Side-chain edits to a minibinder against a metal-dependent hydrolase

The target, a metal-dependent hydrolase from the Terrabacteria group or possibly one domain of it, had the sequence: MLTSEERRELMDQIRRLPEQLEALLAEAPAEALYAHPLPGEWSVAQNIHHLADAHMNSFIRLKLILTEDEPTLKPFDQERWAQTADAQAAPVADSLRLLQGLHARWVALLERLDETQWQRRGLHPEVGYLTPEDLLRSYAAHGQAHLDQIARLLAASGQAGQDGGALEE

The starting design, a 65-residue minibinder, had the sequence: MSERLRRVIEKYEGKPPSRYDDQIREAMEILNEEQRRRLKFLLSQYGGKLPYLLIKMAIEAAAEW

Backbone model:
Amino acid sequence: MLTSEERRELMDQIRRLPEQLEALLAEAPAEALYAHPLPGEWSVAQNIHHLADAHMNSFIRLKLILTEDEPTLKPFDQERWAQTADAQAAPVADSLRLLQGLHARWVALLERLDETQWQRRGLHPEVGYLTPEDLLRSYAAHGQAHLDQIARLLAASGQAGQDGGALEE
Amino acid sequence: MSERLRRVIEKYEGKPPSRYDDQIREAMEILNEEQRRRLKFLLSQYGGKLPYLLIKMAIEAAAEW
């Protein structure tokens, strides 16, 4: 079980993710957001839309755990979600704005949980019982992983531009 | 994180994606029962064919919980 300080550290990590994404993208050319510089891997845009989708699901799971008695936490098919028309075509900015509001409300809720609420649980059919603390750990790690993947994709796109003729020339 | 686990992670850098199921399986053989549960949950959140970096970070996060 995490201490209050450990919980706060993970909450801070979740709180900062939208601004960390914005900082990464601040110098990126628009073309790099939709490119596939690493064969077989998602683009920057696909990663950002996926972050929004996955973290909406996390917030809903948290609310279900807090409001229902041991609810079933339905798995979602992230690949099929990534194939819907909005995930293909929506501007990256739409998901960034979504993440800003979502993460603010998510952290605001987490900060106000009492210890009884931290002990509640829901049932994930494939993993077993999950608590708000399990969600907090998992989605902080999830956010960081996709942040690092986006940075890797942007670095790969910048290297390609430098080697083959800069898009920014 | 153990040296053995680090070696499993590094062994698959640069390998084709078809090898990443082997990476996950070898990591599972080293992880304890709670760490394996953590890894399954982390991997269930990512989706699709996972790139090397996401698998690496999931294993590292599972080992550090």

The site on the target comprised a helical stretch from Asp134 to Arg152, a strand and loop segment from His124 to Leu130, and nearby residues including His50, Arg61 and Gln78. The binder faced it mainly with helices 3 and 4. All structures and binding outcomes were computed rather than measured. Each variant was compared with the parent, the best design up to that point. All edits were to the binder, and any residue numbered above 65 is the target's.

With S44M, predicted binding improved. Binder Ser44, in helix 3, had touched the target only through a hydrogen bond from its backbone to Gln78. Methionine kept that bond and reached target His124 and Glu126, suggesting that a longer nonpolar side chain covered surface that serine left open. Nearby, binder Arg37 traded its salt bridge with Asp134 for a hydrogen bond to the Val127 backbone, while binder Arg38 and Lys40 paired with Asp134 and Glu126, respectively. This variant became the parent.

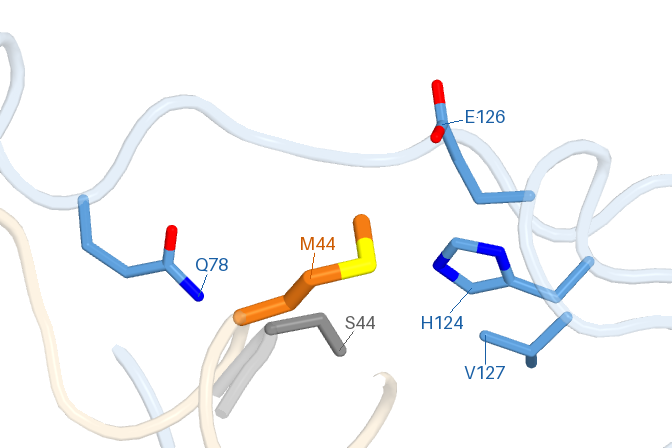
S44M is shown with the old side chain in gray, the new one in orange, and target Gln78, His124, Glu126 and Val127 in blue. In every panel, a dashed line is a polar contact in that particular model; the discussion ignores those that don't recur across predictions.

For the variant carrying F41D, M44L and L53R, predicted affinity fell far below the parent's. Binder Phe41, in helix 3, had nestled among target His124, Val127, Leu130, Leu135, Ser138 and Tyr139, while binder Leu53, in helix 4, lay against Asp148 and Gln149. The variant could not be placed reliably on the target. Burying a carboxylate in the largely nonpolar Phe41 pocket was a plausible cause, although the edits were not separated.

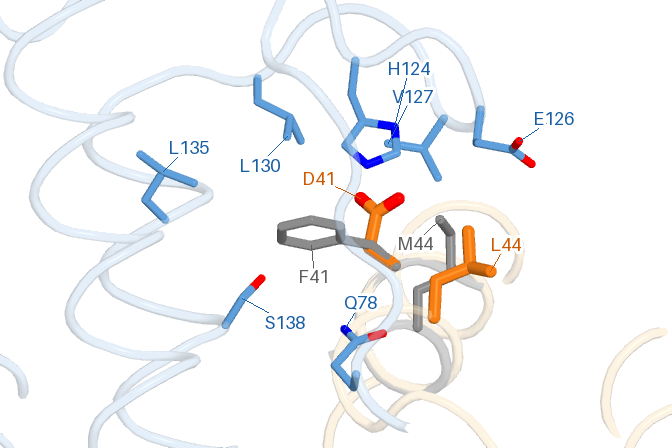
F41D and M44L are laid onto the parent's pose, near target His124, Glu126, Val127 and Leu135.

The computed effect of F41Y, Y46P and L53K on binding was strongly detrimental. In the parent, binder Tyr46 in helix 3 had rested on target His142 and Ala145. Proline removed that ring and could have distorted the helix, while the other edits added a hydroxyl and a charge to nonpolar contact positions. No dependable bound arrangement emerged, and the loss could not be assigned to one edit.

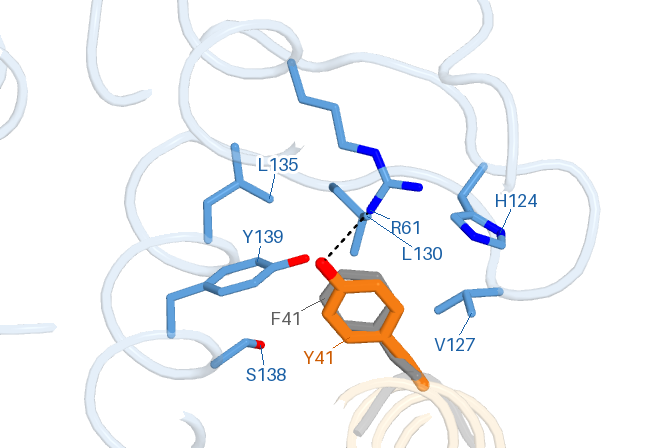
F41Y is shown among target Arg61, His124, Val127, Leu130, Leu135, Ser138 and Tyr139.

When I9L, Y46F and L54M were evaluated, the resulting binder was predicted to be about as tight as the parent. Position 9, in helix 1, made no lasting target contact with either side chain. Binder Phe46 kept the tyrosine's partners and added His146 and a backbone hydrogen bond to Gln78, while position 54 in helix 4 shifted from Ala145 to His146 and Gln149. Losses elsewhere, including the salt bridges of binder Arg38 and Lys40, may have offset any gain. The parent was retained.

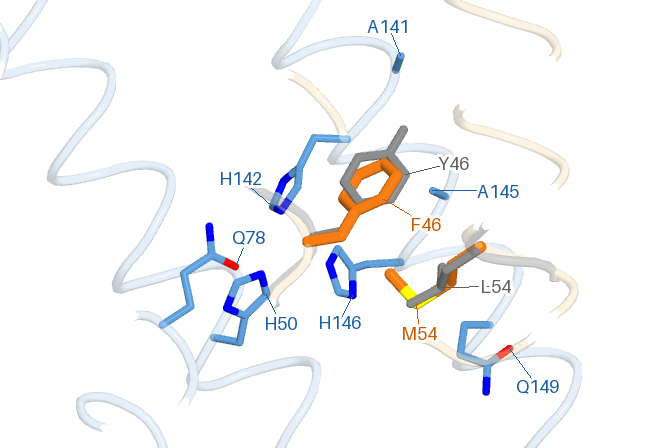
Y46F and L54M are shown with target Gln78, His142, Ala145, His146 and Gln149.

In the case of R37Q, predicted binding suffered severely. Binder Arg37, in helix 3, had hydrogen bonded to the target backbone at Val127 and Tyr129, and with glutamine the binder's placement became uncertain. The shorter, neutral side chain probably could not match arginine's reach or its array of hydrogen bond donors.

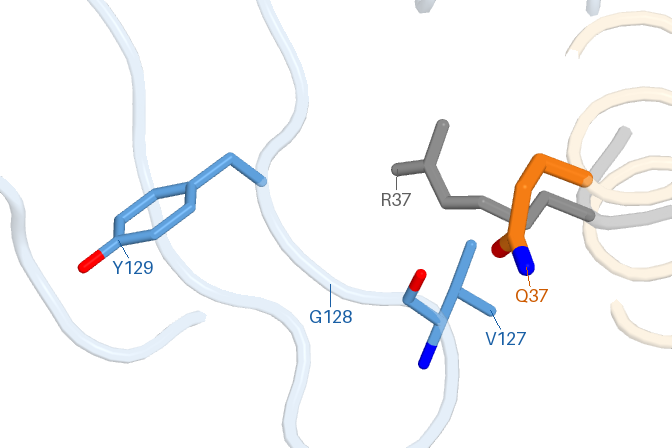
R37Q is shown beside target Val127, Gly128 and Tyr129.

With R37N, F41Q and L42P, modelled binding weakened greatly. These edits removed the arginine that held the target backbone, the ring that filled the pocket, and the leucine that lay on target Ser138. They also put a proline into helix 3. Any of these changes might explain why no reliable complex was obtained.

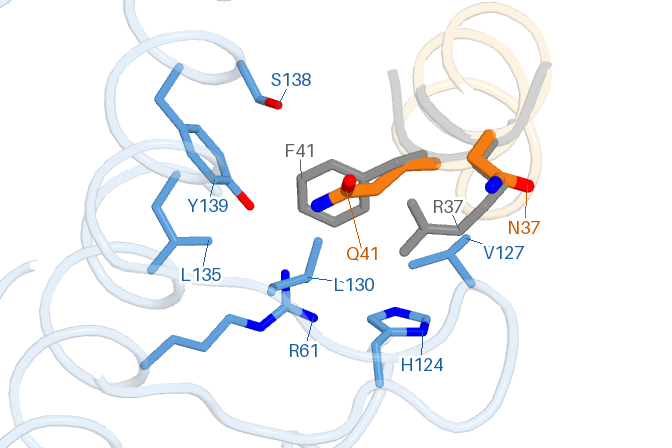
F41Q and R37N are laid onto the parent's pose, near target His124, Val127, Leu130 and Tyr139.

For variant E64Y, predicted affinity decreased relative to the parent. Binder Glu64, in helix 4, had made a hydrogen bond through its backbone to target Arg137, whereas tyrosine held no consistent contact. The bulky ring may have moved this end of the helix out of position.

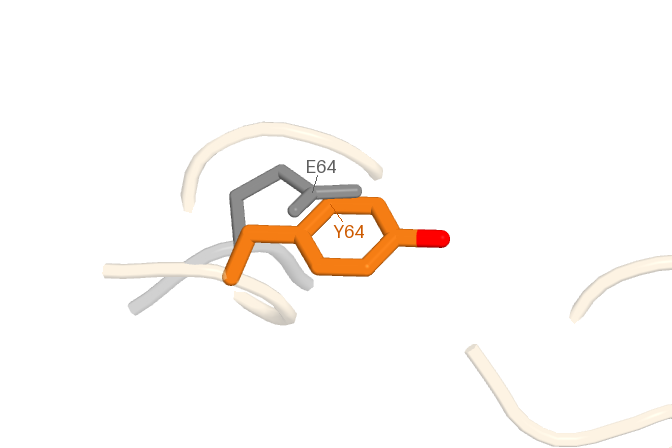
E64Y is shown with no target residue close enough to be drawn.

The predicted effect of F41Y alone on binding was strongly detrimental. Tyrosine differs from phenylalanine only by a hydroxyl, yet the binder no longer had a well-defined position on the target. The pocket around target Val127, Leu130 and Leu135 probably lacked either room or a hydrogen bond partner for that group. This edit could therefore have sufficed for the earlier loss with Y46P and L53K, though that did not show those two to be harmless.

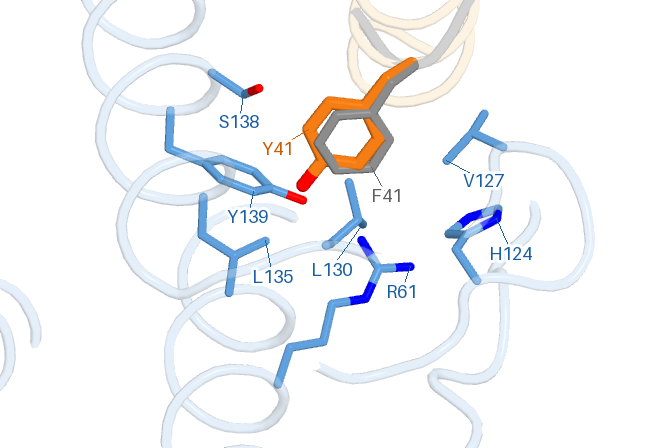
F41Y is laid onto the parent's pose, among target His124, Val127, Leu130, Leu135 and Tyr139.

Evaluation of M57F gave a binder predicted to be looser than the parent. Binder Met57, in helix 4, had stretched across target Gln144, Ala145 and Asp148. Phenylalanine lost Gln144, and new contacts made by binder Gln45, Pro51 and Leu54 did not compensate. A flexible chain seemed to follow this helical surface better than a rigid ring.

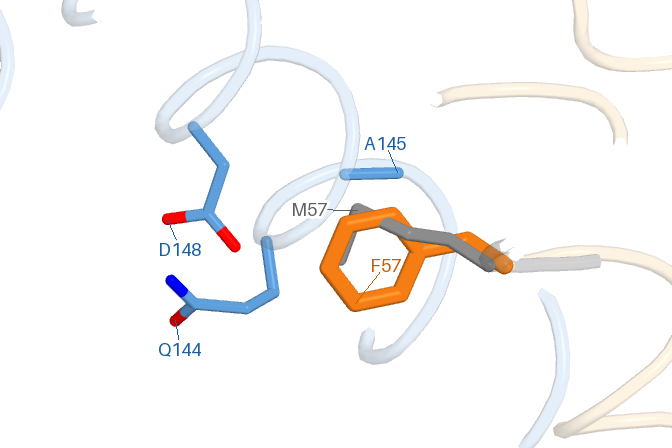
M57F is shown against target Gln144, Ala145 and Asp148.

As for L53H, predicted binding was essentially unaffected. Histidine remained against target Asp148 and exchanged Gln149 for Arg152. Elsewhere, binder Arg37 gained packing against Val127, while binder Lys40 and Trp65 lost contacts with Glu126 and Asp134. The polar surroundings of position 53 appeared to accept either side chain, and leucine was retained.

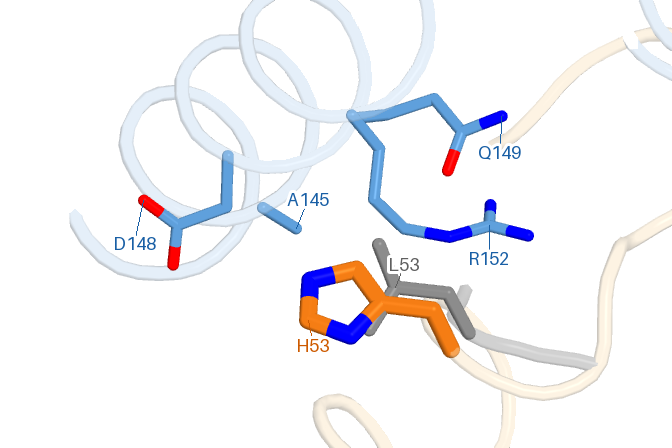
L53H is shown with target Ala145, Asp148, Gln149 and Arg152.

With L42I, predicted binding weakened. Binder Leu42 had sat against target Ser138, which isoleucine only grazed, and the salt bridges of binder Arg38 and Lys40 disappeared. Isoleucine branches closer to the backbone and is less favorable in helices, so it may have altered how helix 3 met the target.

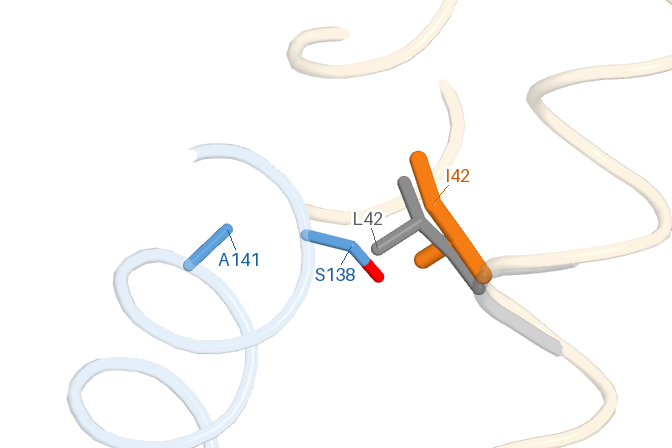
L42I is shown beside target Ser138 and Ala141.

For variant R38M, predicted affinity rose far above the parent's. Binder Arg38, in helix 3, had formed a salt bridge with target Asp134, but in the starting design it had also sat near the like charge of Arg137. Methionine instead packed against Leu130, part of the pocket holding binder Phe41. Binder Arg37 also gained packing with Val127, and binder Trp65 a hydrogen bond to Asp134. A larger nonpolar patch, perhaps with less charge repulsion, apparently outweighed the lost salt bridge. This variant, carrying S44M and R38M, became the parent.

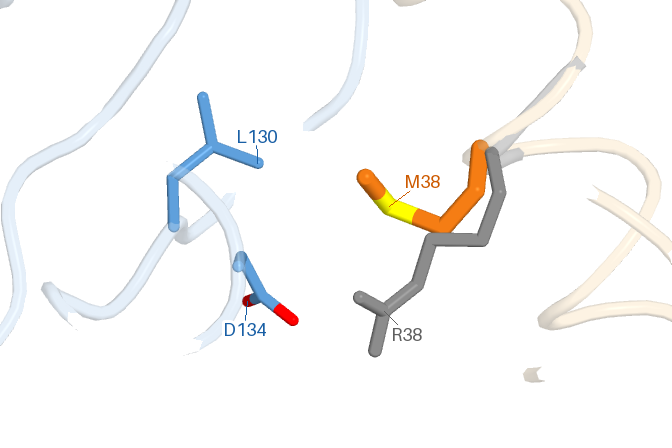
R38M is shown with target Leu130 and Asp134.

The modelled effect of Q45W on binding was strongly detrimental. The side chain of binder Gln45, in helix 3, had hydrogen bonded to target Gln78 and Tyr139. Tryptophan kept the backbone bonds to target His50 and His142 and lay against Tyr139 and His142, but both side-chain bonds were lost, as was the one from binder Trp65 to Asp134. Bulk seemed a poor substitute for polar pairing here.

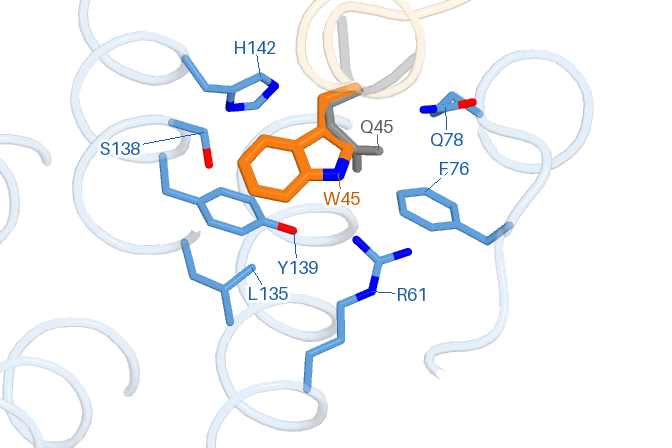
Q45W is shown among target Arg61, Phe76, Gln78, Tyr139 and His142.

When M44L was evaluated alone, the binder was predicted to be about as tight as the parent. Leucine stayed against target Glu126 and made a backbone hydrogen bond to Gln78, but no longer reached His124. Taken with the earlier gain over serine, this suggested that a sizeable nonpolar side chain mattered more than the His124 contact itself. Methionine was kept.

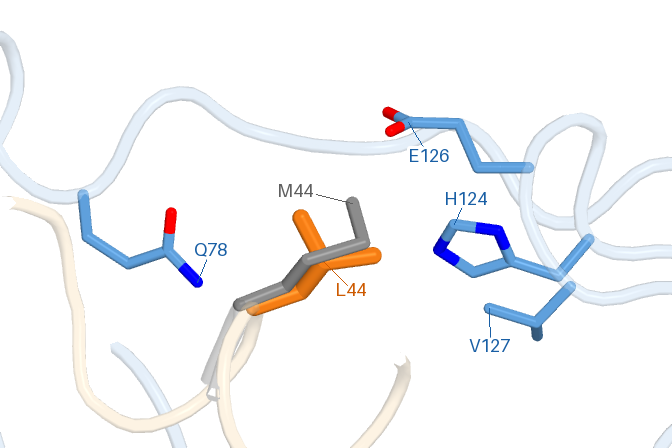
M44L is shown with target Gln78, His124, Glu126 and Val127.

In the case of E64S, computed binding was essentially unchanged. Serine preserved the backbone hydrogen bond to target Arg137 and added one from its side chain. The negative charge thus appeared dispensable, and the earlier cost of tyrosine was more consistent with loss of the backbone contact. The edit was not carried forward.

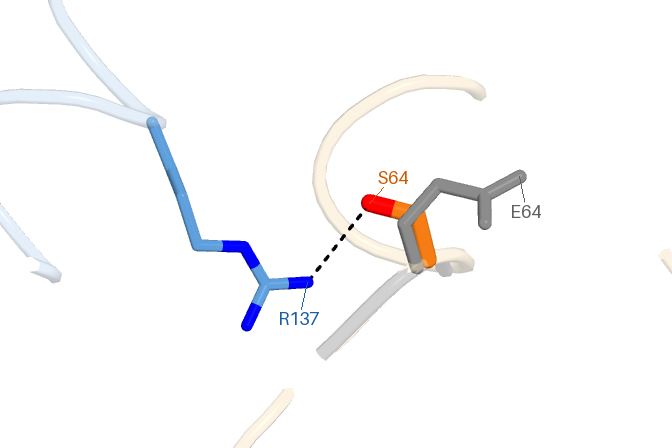
E64S is shown beside target Arg137.

With A61G, predicted binding weakened sharply. Binder Ala61, in helix 4, had only brushed target Ala141, yet the glycine variant could not be positioned with any certainty. So slight a contact did not explain the loss. Glycine's flexibility may have destabilized the helix.

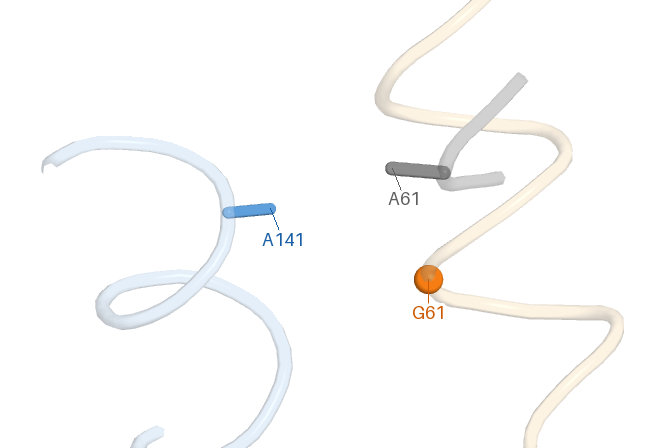
A61G is laid onto the parent's pose, next to target Ala141.

For the variant with Y46F alone, predicted affinity roughly matched the parent's. Both rings lay against target His142 and Ala145, and both residues made backbone hydrogen bonds to target His50 and His146. The hydroxyl appeared to matter little at this position, unlike at position 41. The parent was unchanged.

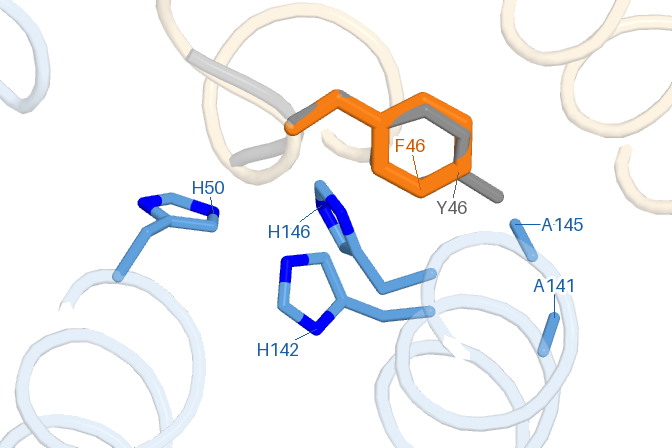
Y46F is shown with target His50, Ala141, His142, Ala145 and His146.

The predicted effect of Y46F, L53E and L54Y on binding was strongly detrimental. Binder Glu53 lost the leucine's contacts with target Asp148 and Gln149, while binder Tyr54 stayed on Ala145. Binder Phe46 lost its backbone hydrogen bonds and touched only His146, and binder Phe41 and Met57 drew away from His124 and Gln144. Because Y46F alone had been neutral, repulsion between Glu53 and Asp148 or crowding by Tyr54 was the likelier cause, but the two could not be distinguished.

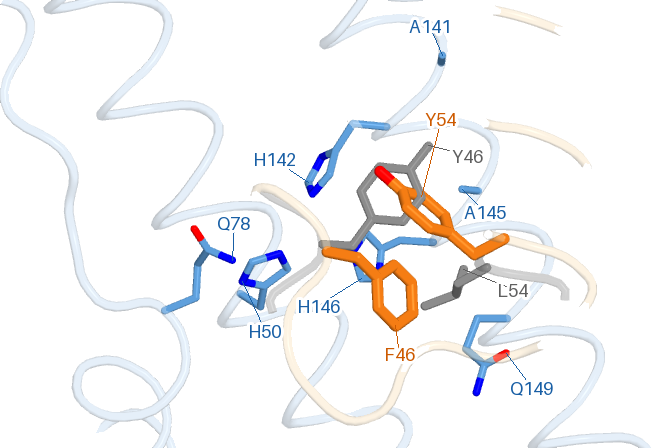
Y46F and L54Y are shown with target His142, Ala145, His146 and Gln149.

Evaluation of Q45E, Y46F and E64K gave a binder predicted to be tighter than the parent. Binder Glu45 kept the glutamine's hydrogen bonds and added a salt bridge with target Arg61. Binder Phe46 extended its packing to Ala141, and binder Lys64 retained the backbone bond to Arg137. The new charge pair, gained with little change in shape, was the most plausible explanation, although neither Q45E nor E64K was tested alone. All three edits were carried forward.

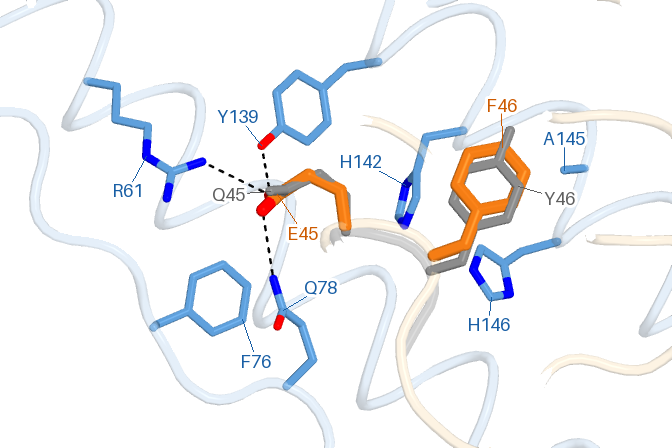
Q45E and Y46F are shown with target Arg61, Gln78, Tyr139, His142 and Ala145.

The best design overall therefore carried R38M, S44M, Q45E, Y46F and E64K. It was predicted to bind far better than the starting design, and its interface was modelled with confidence.

Its sequence was: MSERLRRVIEKYEGKPPSRYDDQIREAMEILNEEQRRMLKFLLMEFGGKLPYLLIKMAIEAAAKW

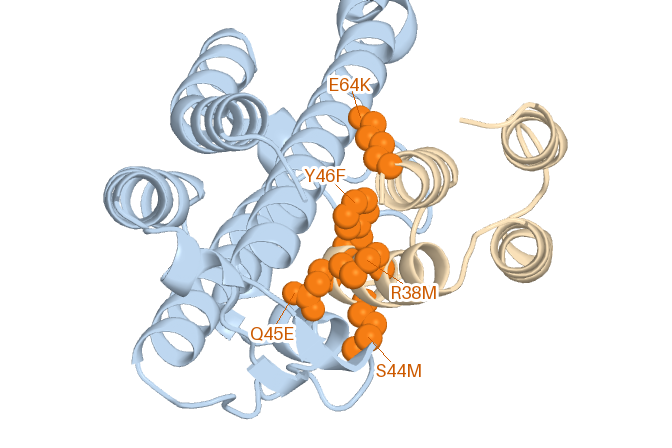
The whole final complex is shown with the target in pale blue, the binder in pale orange, and side chains that differ from the start as orange spheres.

Taken together, the predictions favored an interface carried by binder helix 3, with a nonpolar patch flanked by specific polar contacts. The patch called for phenylalanine at position 41 among target Val127, Leu130 and Leu135, methionine at 38, leucine at 42, and methionine or leucine at 44. Arginine was preferred at 37 to reach the target backbone. Position 45 suited a side chain able to hydrogen bond with Gln78 and Tyr139, and glutamate there also paired with target Arg61 in the best design. Either phenylalanine or tyrosine served at 46. On helix 4, the predictions favored methionine at 57 and alanine at 61, and accepted leucine or histidine at 53 and residues at 64 that preserved the backbone bond to Arg137.

The predictions disfavored added polarity at binder position 41, even a single hydroxyl, along with glutamine at 37, isoleucine at 42, glycine at 61, and the aromatic rings tried at 45, 57 and 64. Prolines in helix 3, charged residues at 53 and tyrosine at 54 appeared only in combinations predicted to bind far worse, so the case for avoiding them was less direct.